Designing an antibody Fv against an archaeal ArsR family regulator

A tryptophan at the start of a helix was the landmark of this site, with both antibody chains meeting around it. The target was an archaeal ArsR family transcriptional regulator, possibly just one domain of it. All structures and binding effects here were predicted by computer, and none was measured at the bench.

Target sequence: MKEWIWYQYPWTRLEDTTQFIQKMLSDEGKKKKEWSIEEIIEKFKEWYGIDVGKNYYEMAMDLLEKEGFIVKEVHNGKTMYRIKG

Starting Fv: VH: DVQLQESGPSLVKPSQTLSLTCSVTGDSVILGFLSWIRKFPGNRLEYMGYVFLNSLIYYNPSLKSRISITRDTSKNQYYLDLNSVTTEDTATYYCANVSLGYWGQGTLVTVSA VL: DIVLTQSPATLSVTPGNSVSLSCRASQSIEDFLHWYQQKSHESPRLLIKYASQRMSGIPSRFSGSGSGTDFTLSINSVETEDFGMYFCQQGFQLPTTFGGGTKLEIK

Predicted starting complex, target first:
Amino acid sequence: MKEWIWYQYPWTRLEDTTQFIQKMLSDEGKKKKEWSIEEIIEKFKEWYGIDVGKNYYEMAMDLLEKEGFIVKEVHNGKTMYRIKG
Amino acid sequence: DVQLQESGPSLVKPSQTLSLTCSVTGDSVILGFLSWIRKFPGNRLEYMGYVFLNSLIYYNPSLKSRISITRDTSKNQYYLDLNSVTTEDTATYYCANVSLGYWGQGTLVTVSA
Amino acid sequence: DIVLTQSPATLSVTPGNSVSLSCRASQSIEDFLHWYQQKSHESPRLLIKYASQRMSGIPSRFSGSGSGTDFTLSINSVETEDFGMYFCQQGFQLPTTFGGGTKLEIK
């Protein structure tokens, strides 16, 4: 697991991205339980009409995993995210 | 539809611990970050810290040795403890999700002998 | 900590006129500057995020501009419900900090 250095990134962007992904996945996760990072980015852009940069998506997903909202799994060398609940 | 409401004593004596509760009603899934902010007489705002989901905490270094922010998921409640208060801790205390713009109504806490 | 300096401290205006409120940061905060309104005995109300992005439900007479260290909140054709305190907040680094406020009052 990467070490997080939260203060290296503008705080509002990380806070927003994390909470917006959490909200999106709470709704979309009722029908789809496993996601690649590419699918998450595509759906995020569809929901919010913005792209926040790859690093913010990755940091937000790592934070959500660390706090138990999702589980990170590796299938055939590809990272997949499974929504808990 | 999310509502935040602060509660606790309105008067605390110097050297005691100030303890406040933030009660969350409505769709709690929206609240990832729960923050405490206080507003001093004279309109100065100070960010105190947050808890994220279950365990990730940030405290303003100015308060680090005195502050504790915790949660109880079974009650949808968040707690602020501020130890060893002085009259300088007199303020209106808010709980908030800052990025989403949800703020409680605030509760005035006076620290007085 | 990043210091935000708001000016003027008090701004008197006749309804119908336009005003600009200033917020200056002690270092570059890019566009991570947010504006709040707070009326007496009310919670802060988030008006603008990211220097210029108006929140849903905020009247179009409110606009924000700036980047780096100098930021402006503009209110075109001030209405009577606009009087109160205005704060800027930086979201660039923790701890997030607030300006000292500008009081907008009736002339």

Numbering runs sequentially along each chain. Antibody residues are labelled heavy or light, and unlabelled residues belong to the target. That tryptophan was W11, and the site extended along its helix and across to E67. Each mutant was built from the best design so far, the incumbent, and compared with it.

1. Light Y50L replaced a tyrosine that touched T12 and hydrogen-bonded to D16, while light G91W replaced a glycine whose backbone bonded to W11 and T12. The pair was predicted to be severely damaging, and no reliable binding pose emerged. Leucine cannot supply the tyrosine's hydrogen bond, and tryptophan probably crowded a close backbone approach.

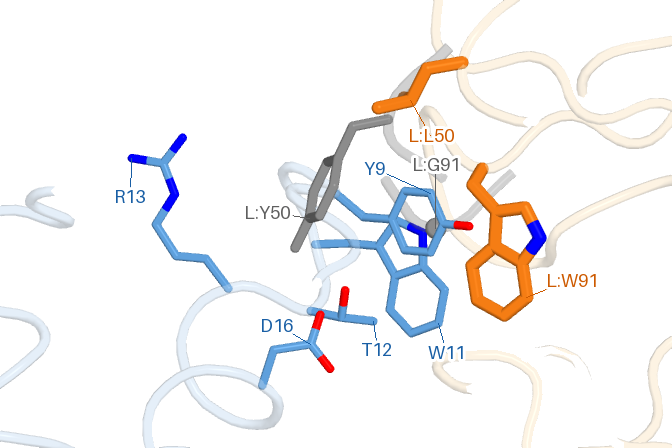
Light G91W and Y50L near W11, T12 and D16, with old side chains gray, new ones orange and target residues blue. Throughout, dashed lines are the polar contacts of just the one model drawn; the discussion ignores those that don't recur across predictions.

2. Heavy S99N changed a serine that touched E15 and bonded to D16 and Q19, and light Y50R changed the tyrosine at T12 and D16. Predicted affinity was lower, and the complex could not be modelled with confidence. Arginine might seem a natural partner for D16, but either larger polar group may have fitted poorly there.

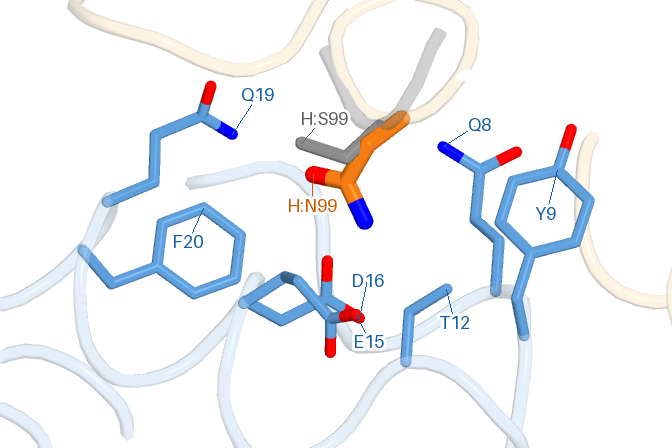
Heavy S99N near E15, D16 and Q19.

3. Heavy G32H added a side chain where glycine grazed Q19 and Q22, and light F32W enlarged a ring lying against P10 and R13. These were predicted to be tolerated, with essentially no change, so the incumbent stayed. The pose shifted: histidine reached F69, tryptophan added T12 and Y56, and heavy D27 paired with K23. Heavy F33 lost its hold on W11 and its bond to Q19, so gains and losses apparently cancelled.

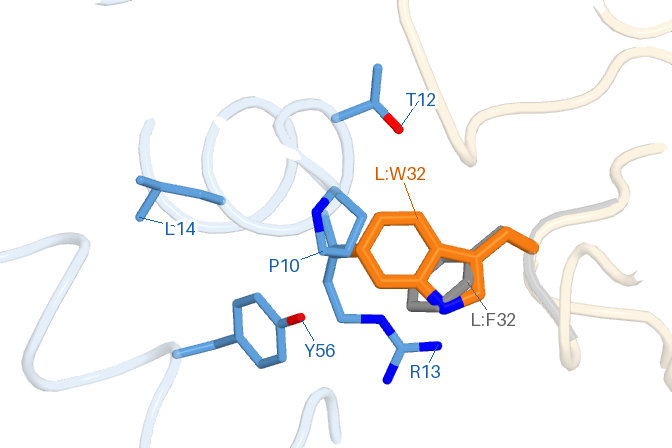
Light F32W near P10, T12, R13 and Y56, with the old binder laid onto the new pose.

4. Heavy V98L enlarged a residue that only brushed E15, and light D31E lengthened one with no consistent target contact. Predicted affinity was much higher, and this became the incumbent. Light E31 formed a salt bridge with R13, presumably thanks to its extra reach. Heavy L98 still only brushed E15, but the backbone of heavy I30 now bonded to Q19, and that of heavy G32 to Q19 and Q22. The leucine may have helped indirectly, though neither substitution was tested alone.

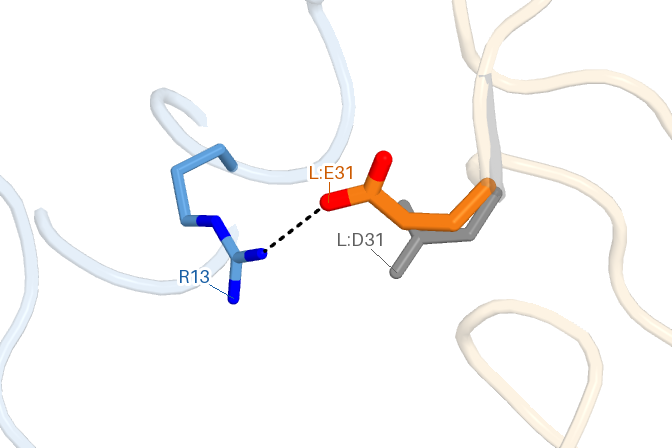
Light D31E beside R13.

5. Heavy Y50W enlarged a ring resting on W11, and heavy L56I changed a leucine that touched E67 and bonded to it through the backbone. Together they were predicted to stabilize the complex, and both were carried forward. Heavy W50 contacted W6 as well as W11, heavy I56 lay against K66 and E67, and light L94 also reached W6. Broader packing around the target's tryptophans was a plausible reason.

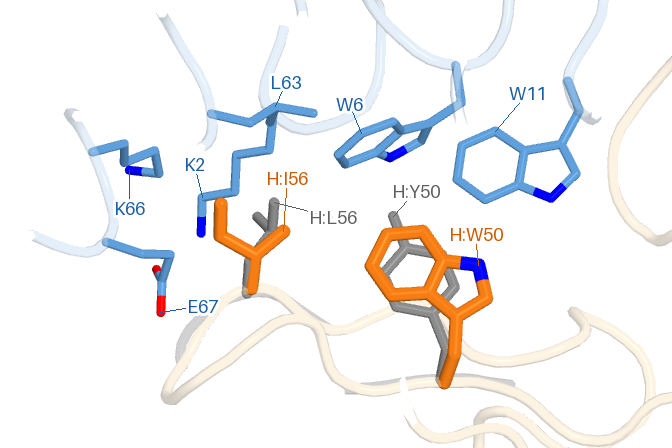
Heavy Y50W and L56I near W6, W11, K66 and E67.

6. Heavy G32L replaced the glycine now bonded to Q19 and Q22, and heavy L98R replaced the leucine skimming E15. This mutant was predicted to be very damaging. The arginine made a salt bridge with E15 and the new leucine touched T18, Q19 and Q22, but the backbone bond to Q22 vanished, as did heavy V29's bonds to Q22 and S26. The added contacts seemingly could not compensate for a disturbed CDR-H1.

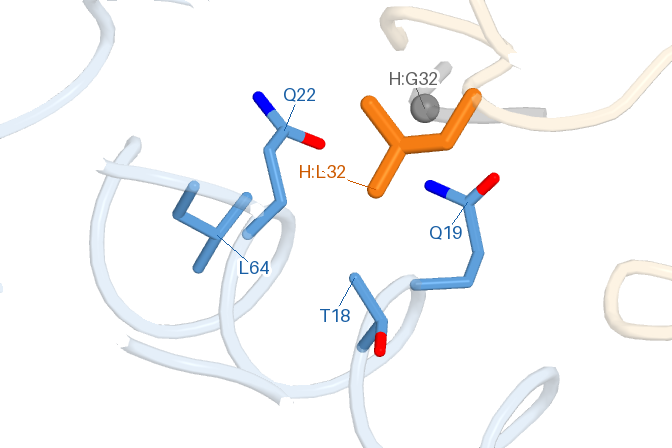
Heavy G32L near T18, Q19 and Q22.

7. Heavy G32D altered the same glycine, and heavy L100D altered a leucine seated against Q19 and F20. Predicted affinity fell steeply. Heavy D32 bonded to Q22, and heavy D100 bonded to Q19 and paired with K23. However, the F20 contact and several CDR-H1 backbone bonds were gone. Carboxylates are costly to strip of water, which may have offset their new interactions.

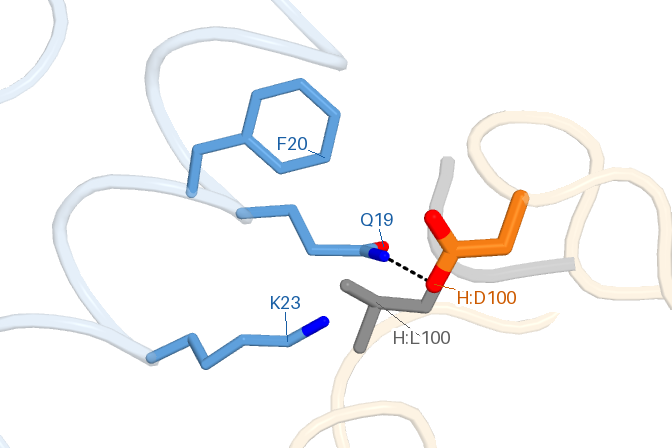
Heavy L100D near Q19, F20 and K23.

8. Heavy F33Y added a hydroxyl to a ring touching W11, E15 and T18, where the backbone bonded to Q19. Light F92L replaced a residue that touched P10 and bonded to W11's backbone. The two were predicted to destabilize the complex greatly. Light L92 kept both interactions, whereas heavy Y33 left W11 and E15, lost the backbone bond and bonded to Q22. That rearrangement made the tyrosine the likelier culprit.

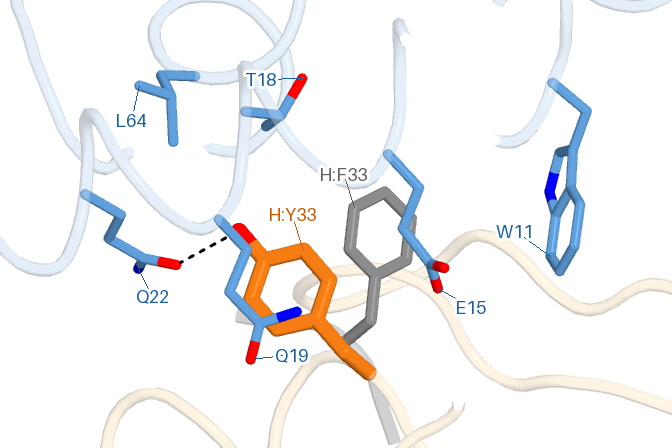
Heavy F33Y near W11, T18, Q19 and Q22.

9. Heavy N54D and S55A changed residues whose backbones bonded to E67, with the serine also bonding through its hydroxyl. Predicted affinity was far lower. The backbone bonds survived, but alanine had no hydroxyl to offer and aspartate put a negative charge beside E67. Repulsion and the missing bond probably both contributed.

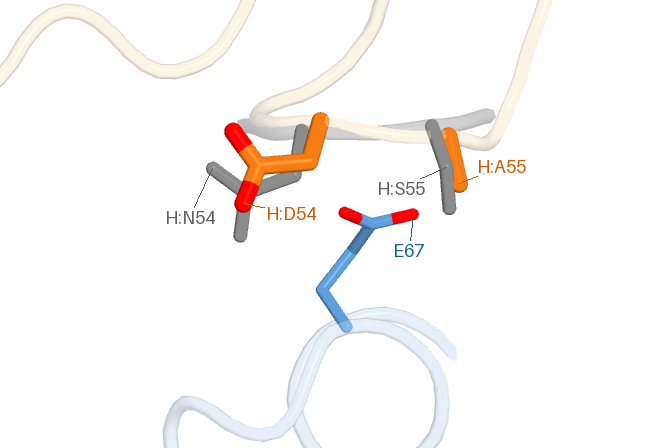
Heavy N54D and S55A beside E67.

10. Heavy I56V shortened the side chain against K66 and E67, and light G91E replaced the glycine bonded to W11 and T12. The combination was predicted to be highly damaging, with no trustworthy pose to inspect. Glutamate could have crowded the backbone contact and repelled nearby E15, although the valine's share was unknown.

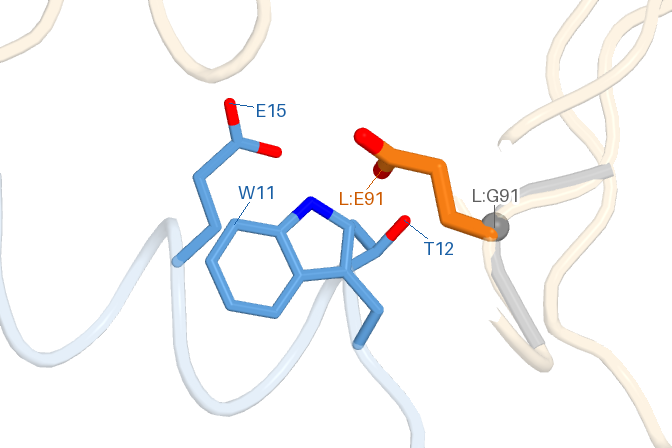
Light G91E near W11, T12 and E15, with the mutant laid onto the earlier design's pose.

11. Heavy I56L restored the original residue in place of the isoleucine at K66 and E67, while light L94P replaced a leucine touching W6 and W11. This was predicted to destabilize the complex. Heavy L56 regained its backbone bond to E67 but lost K66, and the proline exchanged W6 for Y7. Heavy Y58 gained contact with W11 as heavy F33 lost it, suggesting less favorable packing around the tryptophans.

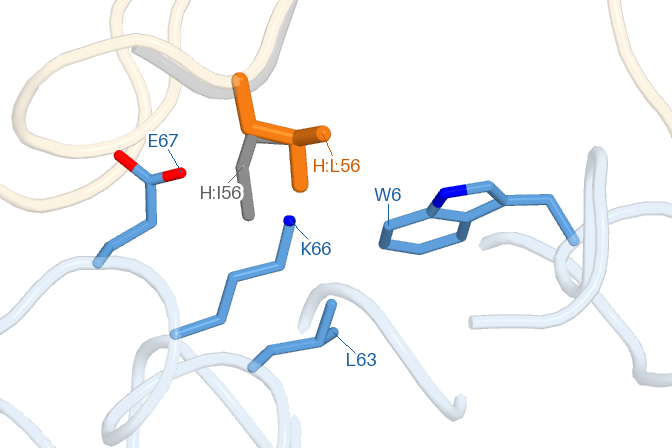
Heavy I56L near K66 and E67.

12. Heavy L100I reshaped the leucine at Q19 and F20, and light Y50I replaced the tyrosine touching T12 and R13 and bonded to D16. Predicted affinity dropped sharply. Heavy I100 scarcely reached its former partners, and light I50 kept only T12. Hydrophobicity alone apparently could not stand in for leucine's shape or tyrosine's ring and hydroxyl.

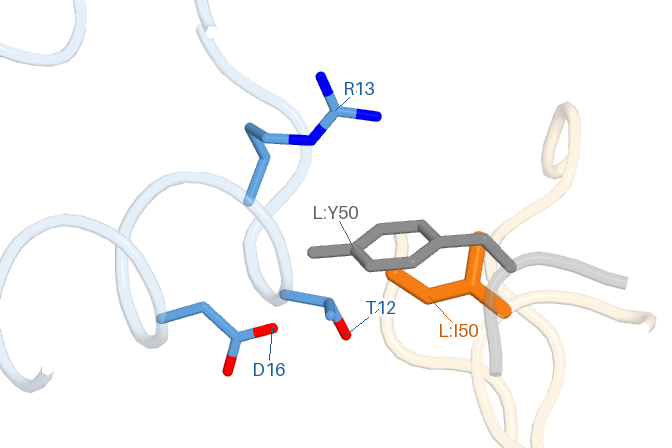
Light Y50I near T12, R13 and D16.

13. Heavy L98Y replaced the leucine at the edge of E15, and light E31F replaced the glutamate paired with R13. A large destabilization of the complex was predicted. The tyrosine bonded to E15, but the phenylalanine found no lasting partner. Losing the salt bridge was a likely cost, and once again an added bond to E15 brought no net benefit.

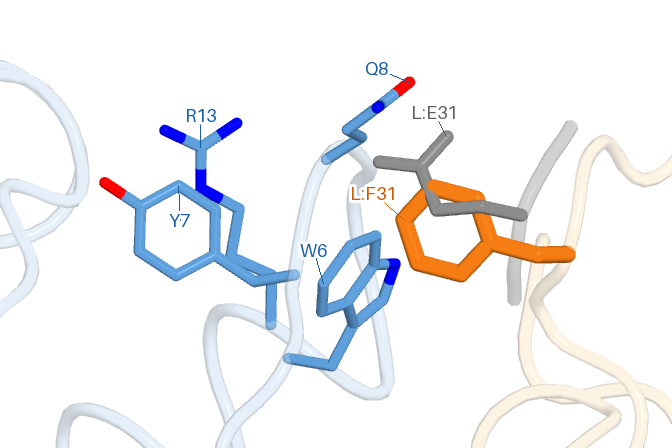
Light E31F near R13.

14. Heavy I30T changed a residue that touched K23 and bonded to Q19 through its backbone. Heavy S99G removed a side chain that lay against D16 and Q19 and bonded to D16. The mutant was predicted to be damaging. Threonine made no persistent contact, and glycine offered only a backbone bond to E15. Both changes probably loosened the grip on this helix.

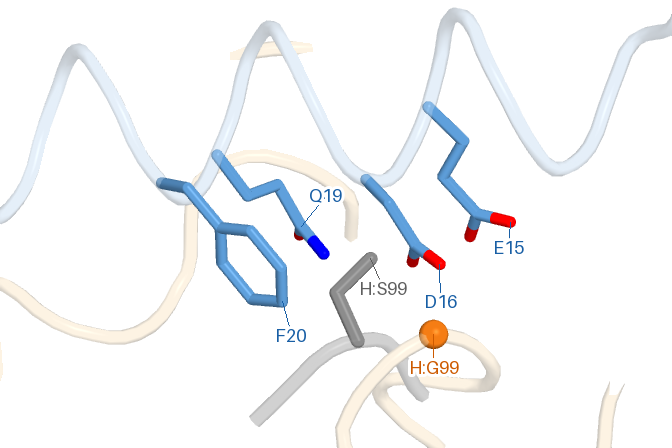
Heavy S99G near E15, D16 and Q19.

15. Heavy L31N replaced a leucine that lightly touched Q19 and Q22, and heavy S99G again removed the serine at D16 and Q19. This time predicted affinity was much lower. Asparagine just grazed Q22, and glycine again bonded to E15. Since the previous mutant shared the glycine, heavy L31N appeared costlier than heavy I30T. Its sparse contacts did not explain why, though the leucine may have supported the loop's shape.

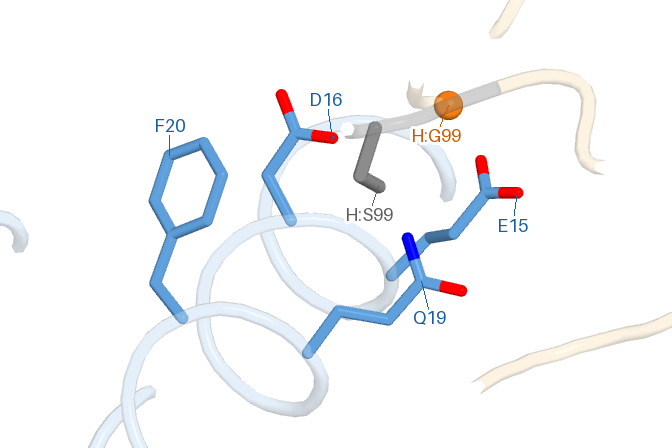
Heavy S99G in this mutant, near D16, Q19 and F20.

16. Light G91K replaced the glycine bonded to W11 and T12, and light F92Y modified its neighbor at P10 and W11. These were predicted to be strongly damaging. Tyrosine preserved the old contacts. Lysine touched W11 and T12 and formed a salt bridge with E15, but lost the backbone bond to W11. All the replacements tried here fitted the idea that glycine allowed a closer approach.

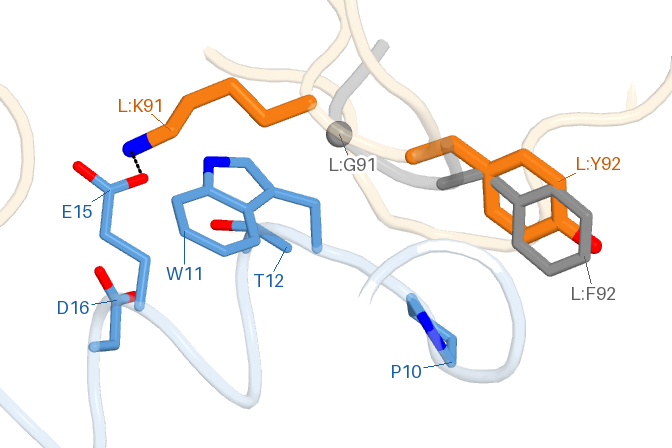
Light G91K and F92Y near P10, W11, T12 and E15.

17. Heavy S55Y replaced the serine bonded to E67, and heavy L100Q replaced the leucine against Q19 and F20. Predicted affinity declined. Tyrosine rested on E67 and kept the backbone bond but not the side-chain one, while glutamine made only glancing contact with Q19 and K23. Each seemed to trade a well-fitted interaction for a looser one.

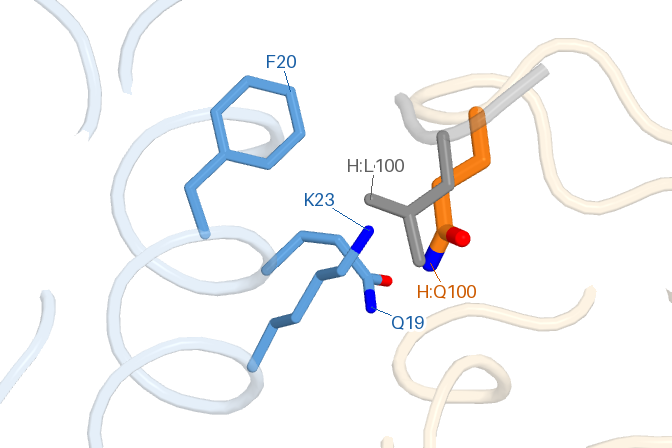
Heavy L100Q near Q19, F20 and K23.

18. Heavy W50T removed the ring spanning W6 and W11, and heavy S99H enlarged the serine at D16 and Q19. The pair was predicted to destabilize the complex severely, and no dependable pose was found. Threonine was presumably too small to cover the tryptophans, and histidine may have been too bulky for the serine's place.

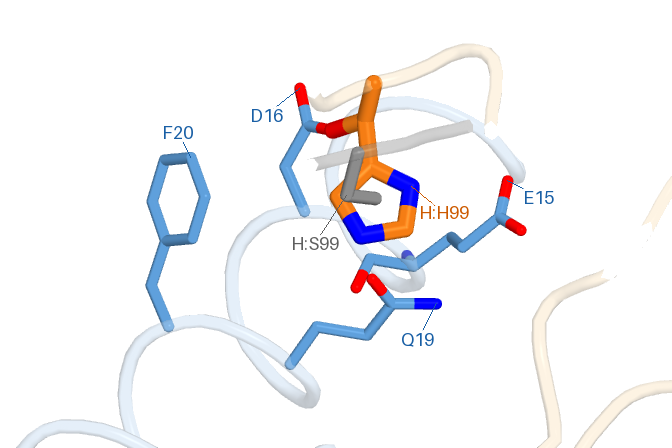
Heavy S99H near E15, D16 and Q19.

The best design overall was mutant 5, carrying heavy Y50W, L56I and V98L and light D31E. Its interface was modelled confidently, and its predicted affinity was much higher than that of the starting Fv.

Final Fv: VH: DVQLQESGPSLVKPSQTLSLTCSVTGDSVILGFLSWIRKFPGNRLEYMGWVFLNSIIYYNPSLKSRISITRDTSKNQYYLDLNSVTTEDTATYYCANLSLGYWGQGTLVTVSA VL: DIVLTQSPATLSVTPGNSVSLSCRASQSIEEFLHWYQQKSHESPRLLIKYASQRMSGIPSRFSGSGSGTDFTLSINSVETEDFGMYFCQQGFQLPTTFGGGTKLEIK

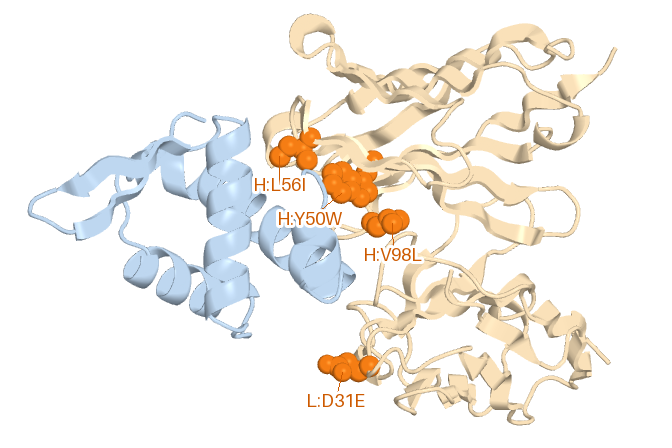
The final complex, with the target pale blue, the binder pale orange and the side chains that differ from the start as orange spheres.

Because substitutions came in pairs, preferences at single positions remained inferences. The predictions favored hydrophobic packing around W11 by heavy F33, heavy W50 and light L94, the latter two also reaching W6. They favored glycine at light 91, letting that backbone and light F92's bond to the start of the helix. R13 suited glutamate at light 31, and D16 suited light K49, light Y50 and a small hydroxyl at heavy 99. Leucine fitted best at heavy 100, against Q19 and F20. Around E67, the favored arrangement was heavy F52 and I56 for packing, with neutral heavy N54 and S55 for hydrogen bonds.

The predictions also favored an undisturbed CDR-H1, with heavy V29, I30 and G32 offering backbone bonds to Q19, Q22 and S26. Some of these disappeared in many weaker mutants, even after distant substitutions, so they may have reflected the overall fit. The changes to avoid, by these predictions, were side chains at light 91, negative charge beside E67, loss of the R13 salt bridge or the bonds to D16, and new polar contacts with E15 or K23 gained at the expense of packing and backbone bonds.